A tryptophan, one residue from the end of the chain, is the most distinctive residue of the site considered here, which also takes in a helix, several strands and nearby loops. The target is a heavy-metal-associated domain-containing protein from Arenibacter, possibly a single domain of it, and the binder is an antibody Fv. All structures were computed, and each outcome reflects a prediction rather than a measured affinity.

Target sequence: MWAVAKIQHLKTDADRLKIIRNLNRILDIRVVDVDVLEGKLFFRYKNSFAFEQAKRELYRIGYPMITYTRSGEPNESTDQSYWT

Starting Fv: VH: EVQLQQPGPVLVKPGPSVKISCKASGFTFTYYPIHWVKQSHGKSLEWIGLVYPGSGSTYYNQQFKGKATLTVDTSSSTAYMDLNSLTSEDSAVYYCTRNTIANPDKHVWGTGTTVTVSS VL: QIVLTQSPALMAASPGEKVTITCSVSSSDDLWIIHWYQQKSETSPKPWIYGDDILASGVPVRFSGSGSGTSYSLTISSMEAEDAATYYCQQADIYSNTFGGGTKLEIK

Predicted complex (target, then binder):
């Protein structure tokens, strides 16, 4: 399964490296690409638990996921899990 | 317009080195990795390595360690590949690319440089 | 380092035929991501399918990608003359890149 997500505060090469380093520690995640210009992250994940781990880790390190599109889902989703 | 401009064909003799440039325009050079790819006549594509222009970090295919050296000059937005100890097996087309899988429409191949090594 | 093996190396198809090109990965992993390029004579390769199944801009809907684990495929539902080209699979991530050997597809 894959996801493409718009990431808040992803603006520099330093942001990209921090995201890569922290997400690569998650066993069932593979970072495929980070587009700094558009603030987008492309990654593979094995299951919904791994996807939620990636969301939590991104929130924890200060790069929350704003919107995302996943394989098999026709519409873009808005993540509001951590806005409360 | 996003472009990666490379020099035209190069004819060289075995033994010395050649340095191939890849001039970037139309995007922020330090935001994207630059990959280098070899394509021999009638053969498949071989990945040589990549450089991250922002940090200068490099990653190489093991087969090209010691053969190729990847560098950048951020002031001129130019990536370089140096091929040393040239032999006829180095005769190929060499491409630089900006690989952007999250936005495939922004994946750009350089114009290609044909290197011919002959005595 | 992984190896990508494409099959067949060479094939031909008549207009309207279904075409399937395969790419095998030397090691199983549910997290491999395979991309496809189309290359025509004397031009650089073009992105064709990415993320296993997403068509690049301008690619006809008769193309599709699929696969998981060690086996991936590019399919043309109905061959057209303009589809004659060499197709490469690629595994790439933030640190590495590997190409398959290519499949030359000809029109009968």
């Amino acid at each position: 399964m894959w996801a493409v997500a718009k990431i808040q505060h992803l603006k520099t090469d330093a942001d990209r490296l921090k995201i890569i380093r922290n997400l690569n520690r998650i066993l069932d995640i593979r970072v495929v690409d980070v587009d700094v210009l558009e603030g987008k992250l492309f990654f593979r994940y094995k299951n919904s638990f791994a996807f939620e781990q990636a969301k939590r880790e991104l929130y924890r390190i200060g790069y929350p996921m704003i919107t995302y599109t996943r394989s098999g889902e026709p519409n873009e989703s808005t993540d509001q899990s951590y806005w409360t | 317009e996003v472009q990666l401009q490379q020099p035209g064909p190069v004819l060289v003799k075995p033994g010395p080195s050649v340095k191939i440039s890849c001039k970037a325009s139309g995007f922020t050079f330090t935001y994207y990795p630059i990959h280098w790819v070899k394509q021999s006549h009638g053969k498949s594509l071989e990945w040589i390595g990549l450089v991250y222009p922002g940090s200068g970090s490099t990653y190489y295919n093991q087969q090209f360690k010691g053969k190729a050296t990847l560098t950048v000059d951020t002031s001129s937005s130019t990536a370089y590949m140096d091929l040393n100890s040239l032999t006829s097996e180095d005769s190929a087309v060499y491409y630089c690319t900006r690989n952007t899988i999250a936005n495939p429409d922004k994946h750009v191949w350089g114009t290609g440089t044909t290197v011919t090594v002959s005595s | 380092q992984i190896v990508l093996t494409q099959s067949p190396a060479l094939m031909a198809a008549s207009p309207g035929e279904k075409v399937t090109i395969t790419c095998s990965v030397s090691s199983s992993d549910d997290l491999w991501i395979i991309h496809w390029y189309q290359q025509k004579s004397e031009t650089s390769p073009k992105p064709w399918i990415y993320g296993d199944d997403i068509l690049a801009s301008g690619v006809p809907v008769r193309f599709s990608g699929s696969g998981s684990g060690t086996s991936y495929s590019l399919t043309i539902s109905s061959m057209e003359a303009e589809d004659a080209a060499t197709y490469y699979c690629q595994q790439a991530d933030i640190y590495s890149n590997t190409f398959g050997g290519g499949t030359k597809l000809e029109i009968k």

The prefixes H: and L: mark the antibody's heavy and light chains, each numbered sequentially; residues without a prefix belong to the target. Each step was made on the running best and compared with it. The starting design could not be placed on the target with confidence.

The first step, L:p.Asp30Glu, was predicted to be deleterious. It lengthened an acidic side chain in CDR-L1, but neither version docked reliably, so no contact could explain the difference.

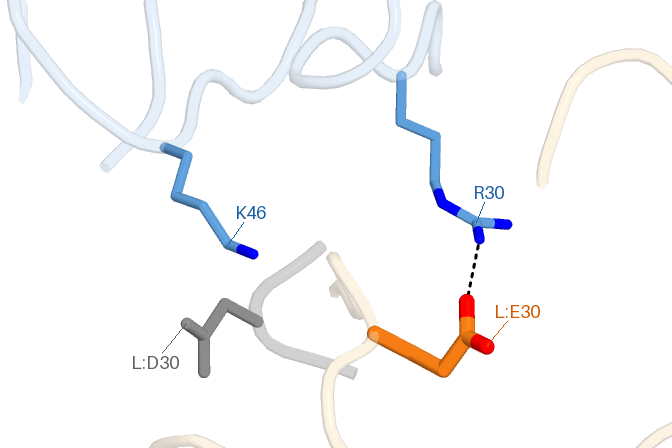
L:p.Asp30Glu with target Arg30 and Lys46; in close-ups the old side chain is gray, the new one orange and the target's residues blue. Only one of the repeated predictions is pictured each time, with dashes for its possible hydrogen bonds; the text goes by what most predictions agree on, which may be fewer bonds.

H:p.Ile101Val was predicted to be neutral. Removing a methyl group from this CDR-H3 residue left the complex as uncertain as before.

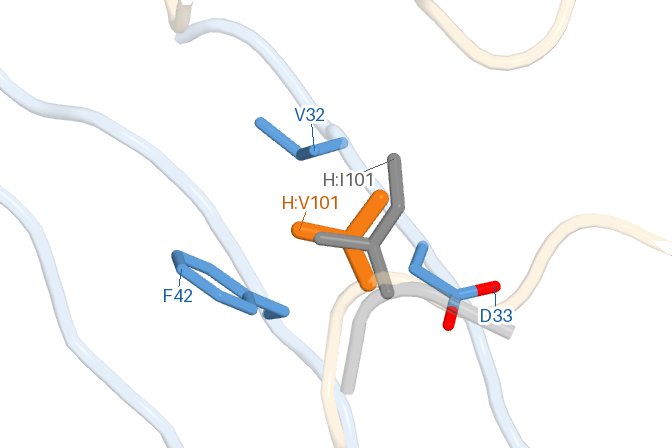
H:p.Ile101Val with target Val32, Asp33 and Phe42.

H:p.Tyr32Phe + H:p.Thr100Ile came out ahead in the prediction. A credible pose emerged, with H:Phe32 of CDR-H1 resting against Leu37 and H:Ile100 of CDR-H3 grazing Asp33 and Asp35. Each mutation removed a hydroxyl, which may have eased burial near the leucine, but this step could not divide the credit. Both were carried forward.

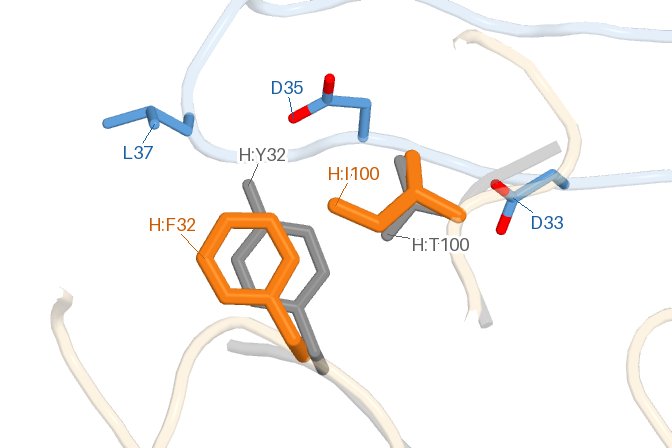
H:p.Tyr32Phe + H:p.Thr100Ile with target Asp33, Asp35 and Leu37.

With H:p.Ala102Pro + L:p.Ile94Pro, predicted binding was about the same. H:Ala102 had packed on Phe42 and hydrogen-bonded to Asp33 through its backbone; proline, which lacks an amide hydrogen, kept no steady contact. Neighboring H:Ile101 lost its hold on the same residues. In CDR-L3, L:Pro94 retained Ile20 and Val31 and added Val32, while H:Tyr52 and L:Tyr50 gained packing elsewhere. Gains and losses may have cancelled, and the pair was set aside.

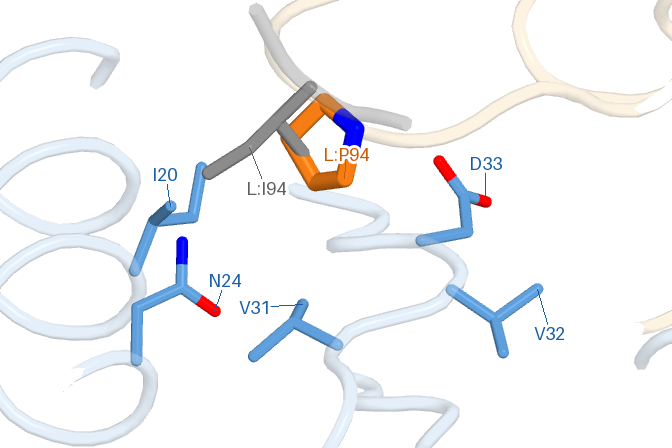
L:p.Ile94Pro with target Ile20, Asn24, Val31, Val32 and Asp33.

H:p.Gly54Asp was also predicted to be neutral. The CDR-H2 glycine had only brushed Asp13. Aspartate packed against it but brought like charges together, perhaps offsetting the added contact. Glycine stayed.

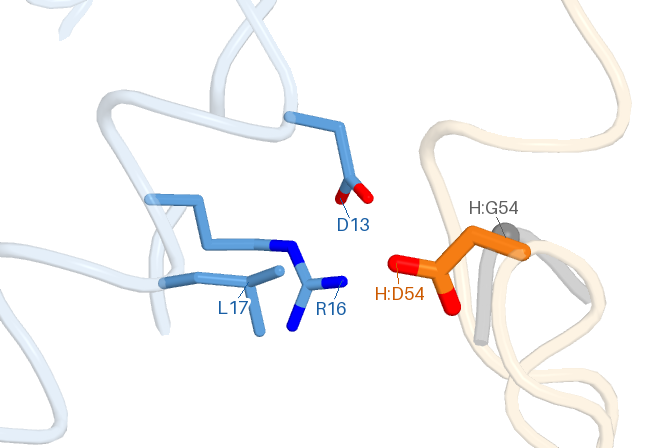
H:p.Gly54Asp with target Asp13, Arg16 and Leu17, the old binder laid onto the new pose.

L:p.Leu31Ala was predicted to diminish binding. This CDR-L1 leucine had lain against Asp28, Arg30, Arg44, Tyr45 and Lys46, with a backbone hydrogen bond to Arg30. With alanine, the model no longer settled on a pose. Arginine and lysine have long aliphatic stems, so even this charged patch probably needed a sizeable hydrophobic partner.

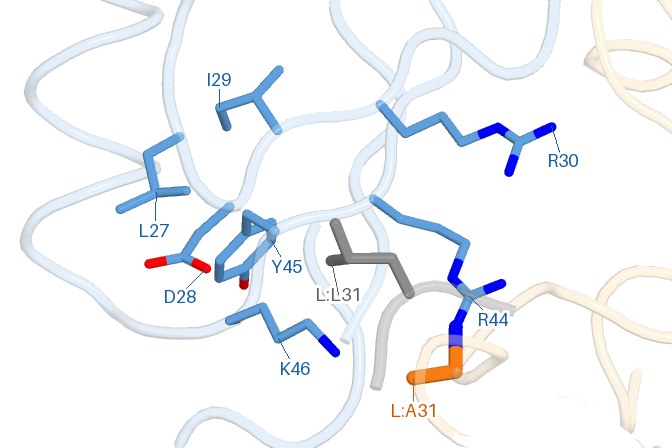
L:p.Leu31Ala with target Asp28, Arg30, Arg44, Tyr45 and Lys46.

H:p.Ala102Phe + L:p.Tyr50Phe came out behind in the prediction. H:Ala102 had sat against Asp33 and Phe42, and the framework residue L:Tyr50 had just reached Phe42. The variant had no dependable placement. A ring may have been too bulky at H:102, although the lost tyrosine hydroxyl could also have mattered.

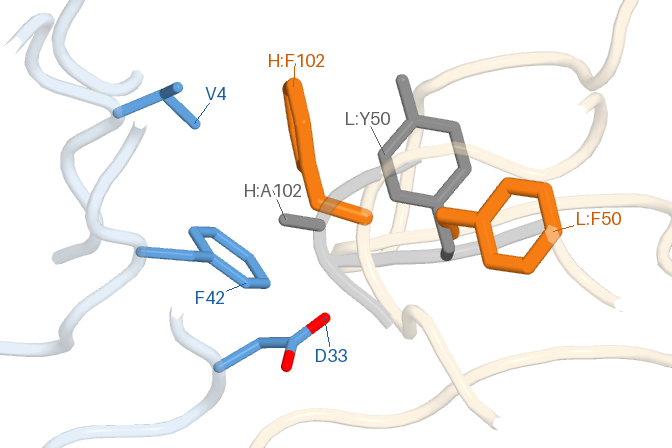
H:p.Ala102Phe + L:p.Tyr50Phe with target Val4, Asp33 and Phe42.

H:p.Ile100Asn left predicted binding essentially unchanged. Where isoleucine had skimmed Asp33 and Asp35, asparagine packed on Asp35 and hydrogen-bonded to it. A new hydrogen bond need not be a net gain, since both partners must first shed water. Isoleucine was retained.

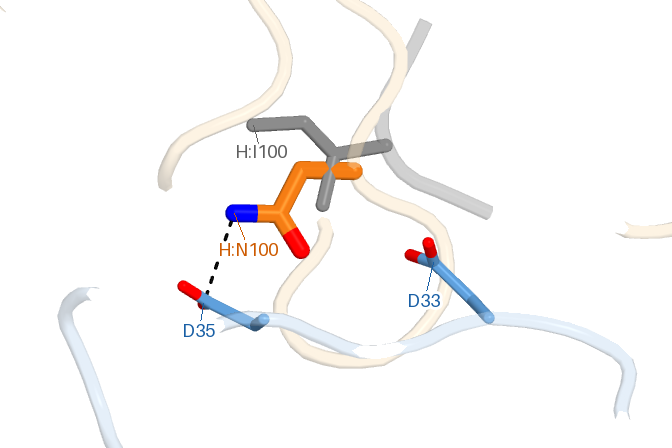
H:p.Ile100Asn with target Asp33 and Asp35.

L:p.Asp29Lys was predicted to be deleterious. The CDR-L1 aspartate had formed a salt bridge with Arg30, and after the charge reversal the pose became uncertain. Repulsion from this basic part of the target was the likely cause.

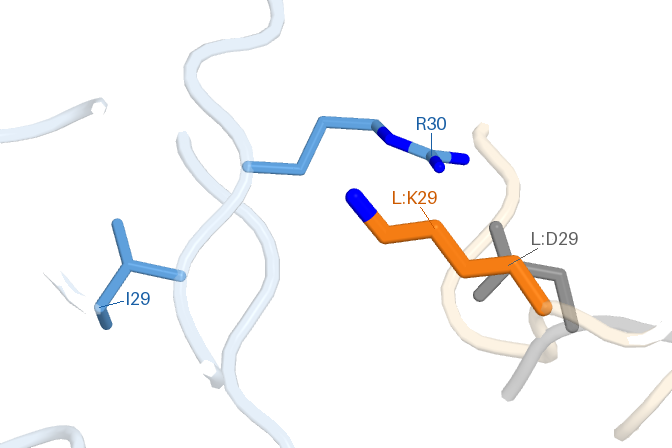
L:p.Asp29Lys with target Ile29 and Arg30, the variant laid onto the earlier design's pose.

After H:p.Ile100Thr, predicted binding was weaker. Restoring the original threonine cost the design its defined pose, so isoleucine had contributed to the earlier paired gain despite its light contact with Asp33 and Asp35. Because asparagine had served equally well, hydrophobicity alone could not be the reason, and the contacts offered no clear alternative.

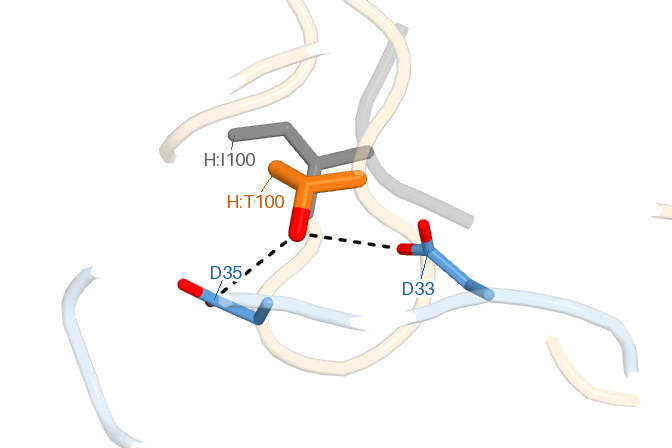
H:p.Ile100Thr with target Asp33 and Asp35.

L:p.Ile94Val was predicted to boost binding. Valine preserved the packing on Ile20 and Val31, reached Asp33, and formed a backbone-to-backbone hydrogen bond with Val31. The shorter side chain may have let CDR-L3 approach closely enough to pair with the target strand. This became the running best.

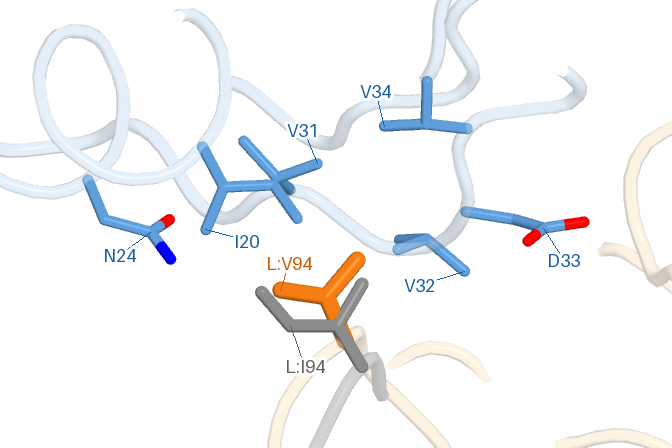
L:p.Ile94Val with target Ile20, Val31, Val32 and Asp33.

L:p.Tyr95Ile was predicted to be beneficial. The CDR-L3 tyrosine had packed on Ile20, whereas isoleucine only grazed Ile20 and Asn24. Further along the same helix, H:Ser55 gained a hydrogen bond to Asp13. Removing the ring possibly let the Fv sit better overall, since local contact had not grown firmer. The mutation was kept.

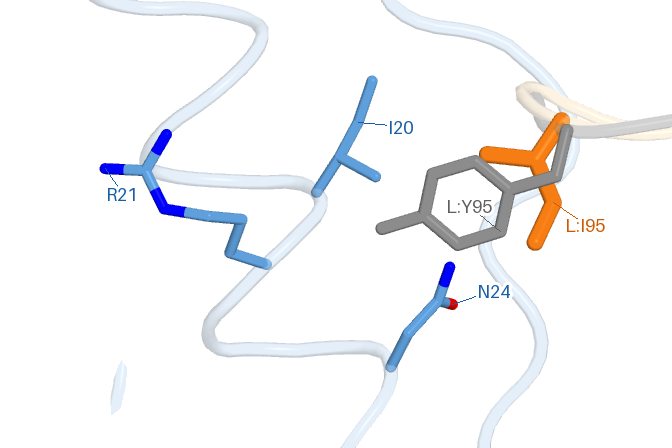
L:p.Tyr95Ile with target Ile20, Arg21 and Asn24.

For H:p.Ile101Val + L:p.Ile95Tyr, predicted binding was weaker. H:Val101 kept the isoleucine's packing on Val32 and Asp33 and its backbone hydrogen bond to Asp33, and added Phe42. L:Tyr95 again leaned on Ile20. The preceding step pointed to the tyrosine as a likely cause, though a cost from valine could not be excluded.

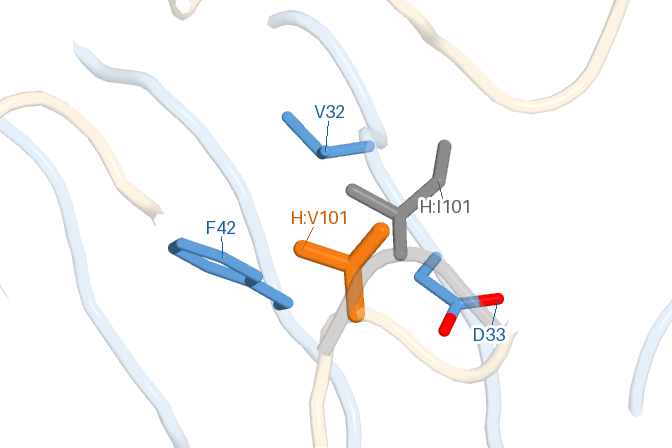
H:p.Ile101Val with target Val32, Asp33 and Phe42.

H:p.Tyr31Asn came out behind in the prediction. The CDR-H1 tyrosine had covered Val36 and Leu37. Asparagine kept Val36 and the backbone hydrogen bond to Arg16, and added packing on Thr12 and a hydrogen bond to the Asp13 backbone, but lost Leu37. The new contacts apparently did not replace an aromatic ring over a hydrophobic loop.

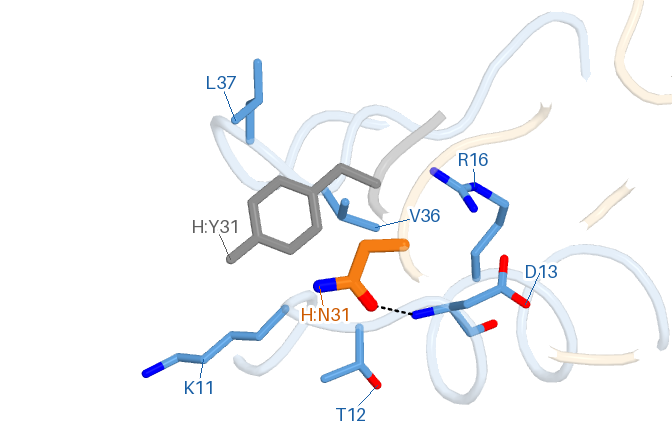
H:p.Tyr31Asn with target Thr12, Asp13, Arg16, Val36 and Leu37.

L:p.Ala92Gly came out ahead in the prediction. Alanine had lightly touched Val32, and glycine was similarly peripheral, brushing Arg30 and Val32. The larger changes lay elsewhere: L:Gln91 gained a hydrogen bond to Arg30, L:Asp29 lost its salt bridge to that arginine, and H:Ala102 gained packing on Asp33. Extra room or flexibility in CDR-L3 may have allowed this rearrangement. Glycine was carried forward.

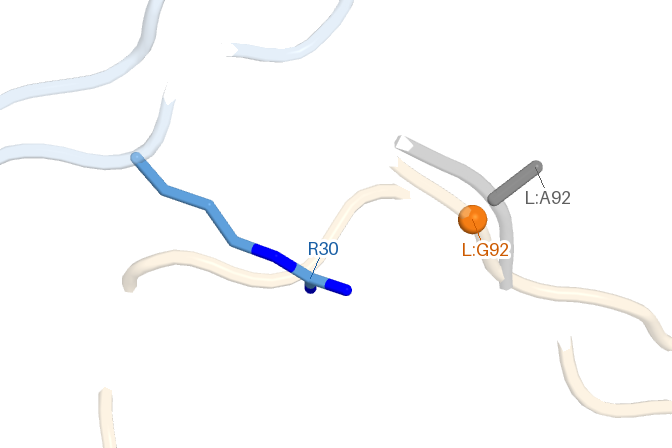
L:p.Ala92Gly with target Arg30.

H:p.Phe32Glu + L:p.Ile95Lys was predicted to be strongly deleterious. H:Phe32 had lightly contacted Arg16 and Leu37; glutamate instead placed a negative charge close to Asp35. The backbone hydrogen bonds from H:Thr30 to Arg16 and from H:Gly54 to Asp13 disappeared. L:Lys95 grazed Ile20 and Asn24 much as isoleucine had. Repulsion at Asp35 was a plausible explanation, but the two mutations were not tested apart.

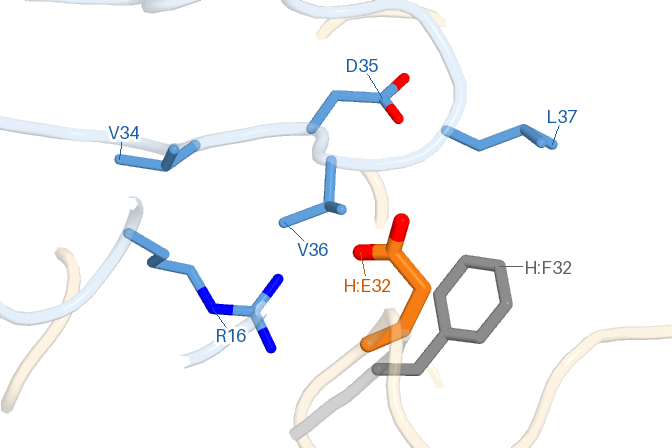
H:p.Phe32Glu with target Arg16, Asp35, Val36 and Leu37.

H:p.Ile101Val + L:p.Gly51Ser was predicted to diminish binding. Valine kept Val32 and the backbone hydrogen bond to Asp33, on which it also packed. In CDR-L2, serine, like glycine, made only glancing contact with Trp83. However, H:Ala102 lost both its packing and its hydrogen bond to Asp33. That loss may explain the decline, though it could not be assigned to either mutation.

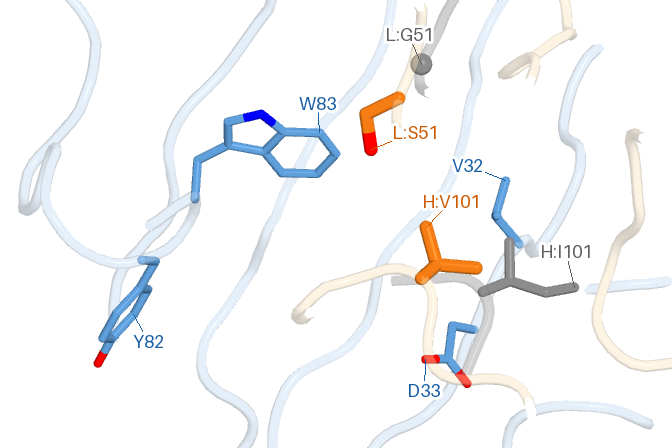
H:p.Ile101Val + L:p.Gly51Ser with target Val32, Asp33, Tyr82 and Trp83.

The best design overall carried H:p.Tyr32Phe + H:p.Thr100Ile + L:p.Ala92Gly + L:p.Ile94Val + L:p.Tyr95Ile. It came out far ahead of the start in the prediction, with an interface modelled at moderate confidence.

Final Fv: VH: EVQLQQPGPVLVKPGPSVKISCKASGFTFTYFPIHWVKQSHGKSLEWIGLVYPGSGSTYYNQQFKGKATLTVDTSSSTAYMDLNSLTSEDSAVYYCTRNIIANPDKHVWGTGTTVTVSS VL: QIVLTQSPALMAASPGEKVTITCSVSSSDDLWIIHWYQQKSETSPKPWIYGDDILASGVPVRFSGSGSGTSYSLTISSMEAEDAATYYCQQGDVISNTFGGGTKLEIK

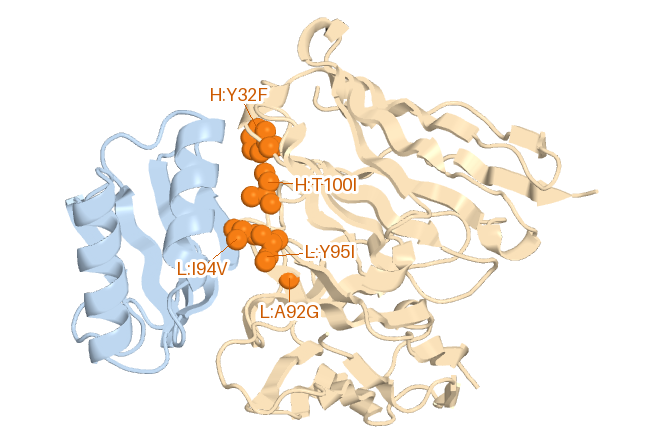
The final complex, with the target pale blue, the binder pale orange and side chains that differ from the start as orange spheres.

The predictions favored a binder that combined hydrophobic packing with backbone hydrogen bonds along the strand from Arg30 to Asp33. There, compact L:Val94 paired with Val31, while H:Ile101 and small H:Ala102 engaged Asp33. The basic patch of Arg30, Arg44 and Lys46 suited a leucine at L:31 with acidic partners nearby: in the final model, L:Asp29 bridged to Lys46 and L:Asp93 to Arg30. The Val36 and Leu37 loop favored an aromatic ring at H:31. H:Tyr52 covered Arg16, Leu17 and Ile20 on the helix, and L:Ile33, L:His35 and L:Tyr50 gathered around Trp83, although these contacts were not tested individually.

At the margins, the predictions preferred glycine at L:92, isoleucine over tyrosine at L:95, and isoleucine or asparagine over threonine at H:100. They argued against shrinking L:Leu31, trading H:Tyr31 for a small polar residue, or placing a positive charge at L:29. On the weaker evidence of paired mutations, they also discouraged a bulky ring at H:102 and an acid at H:32, beside Asp35.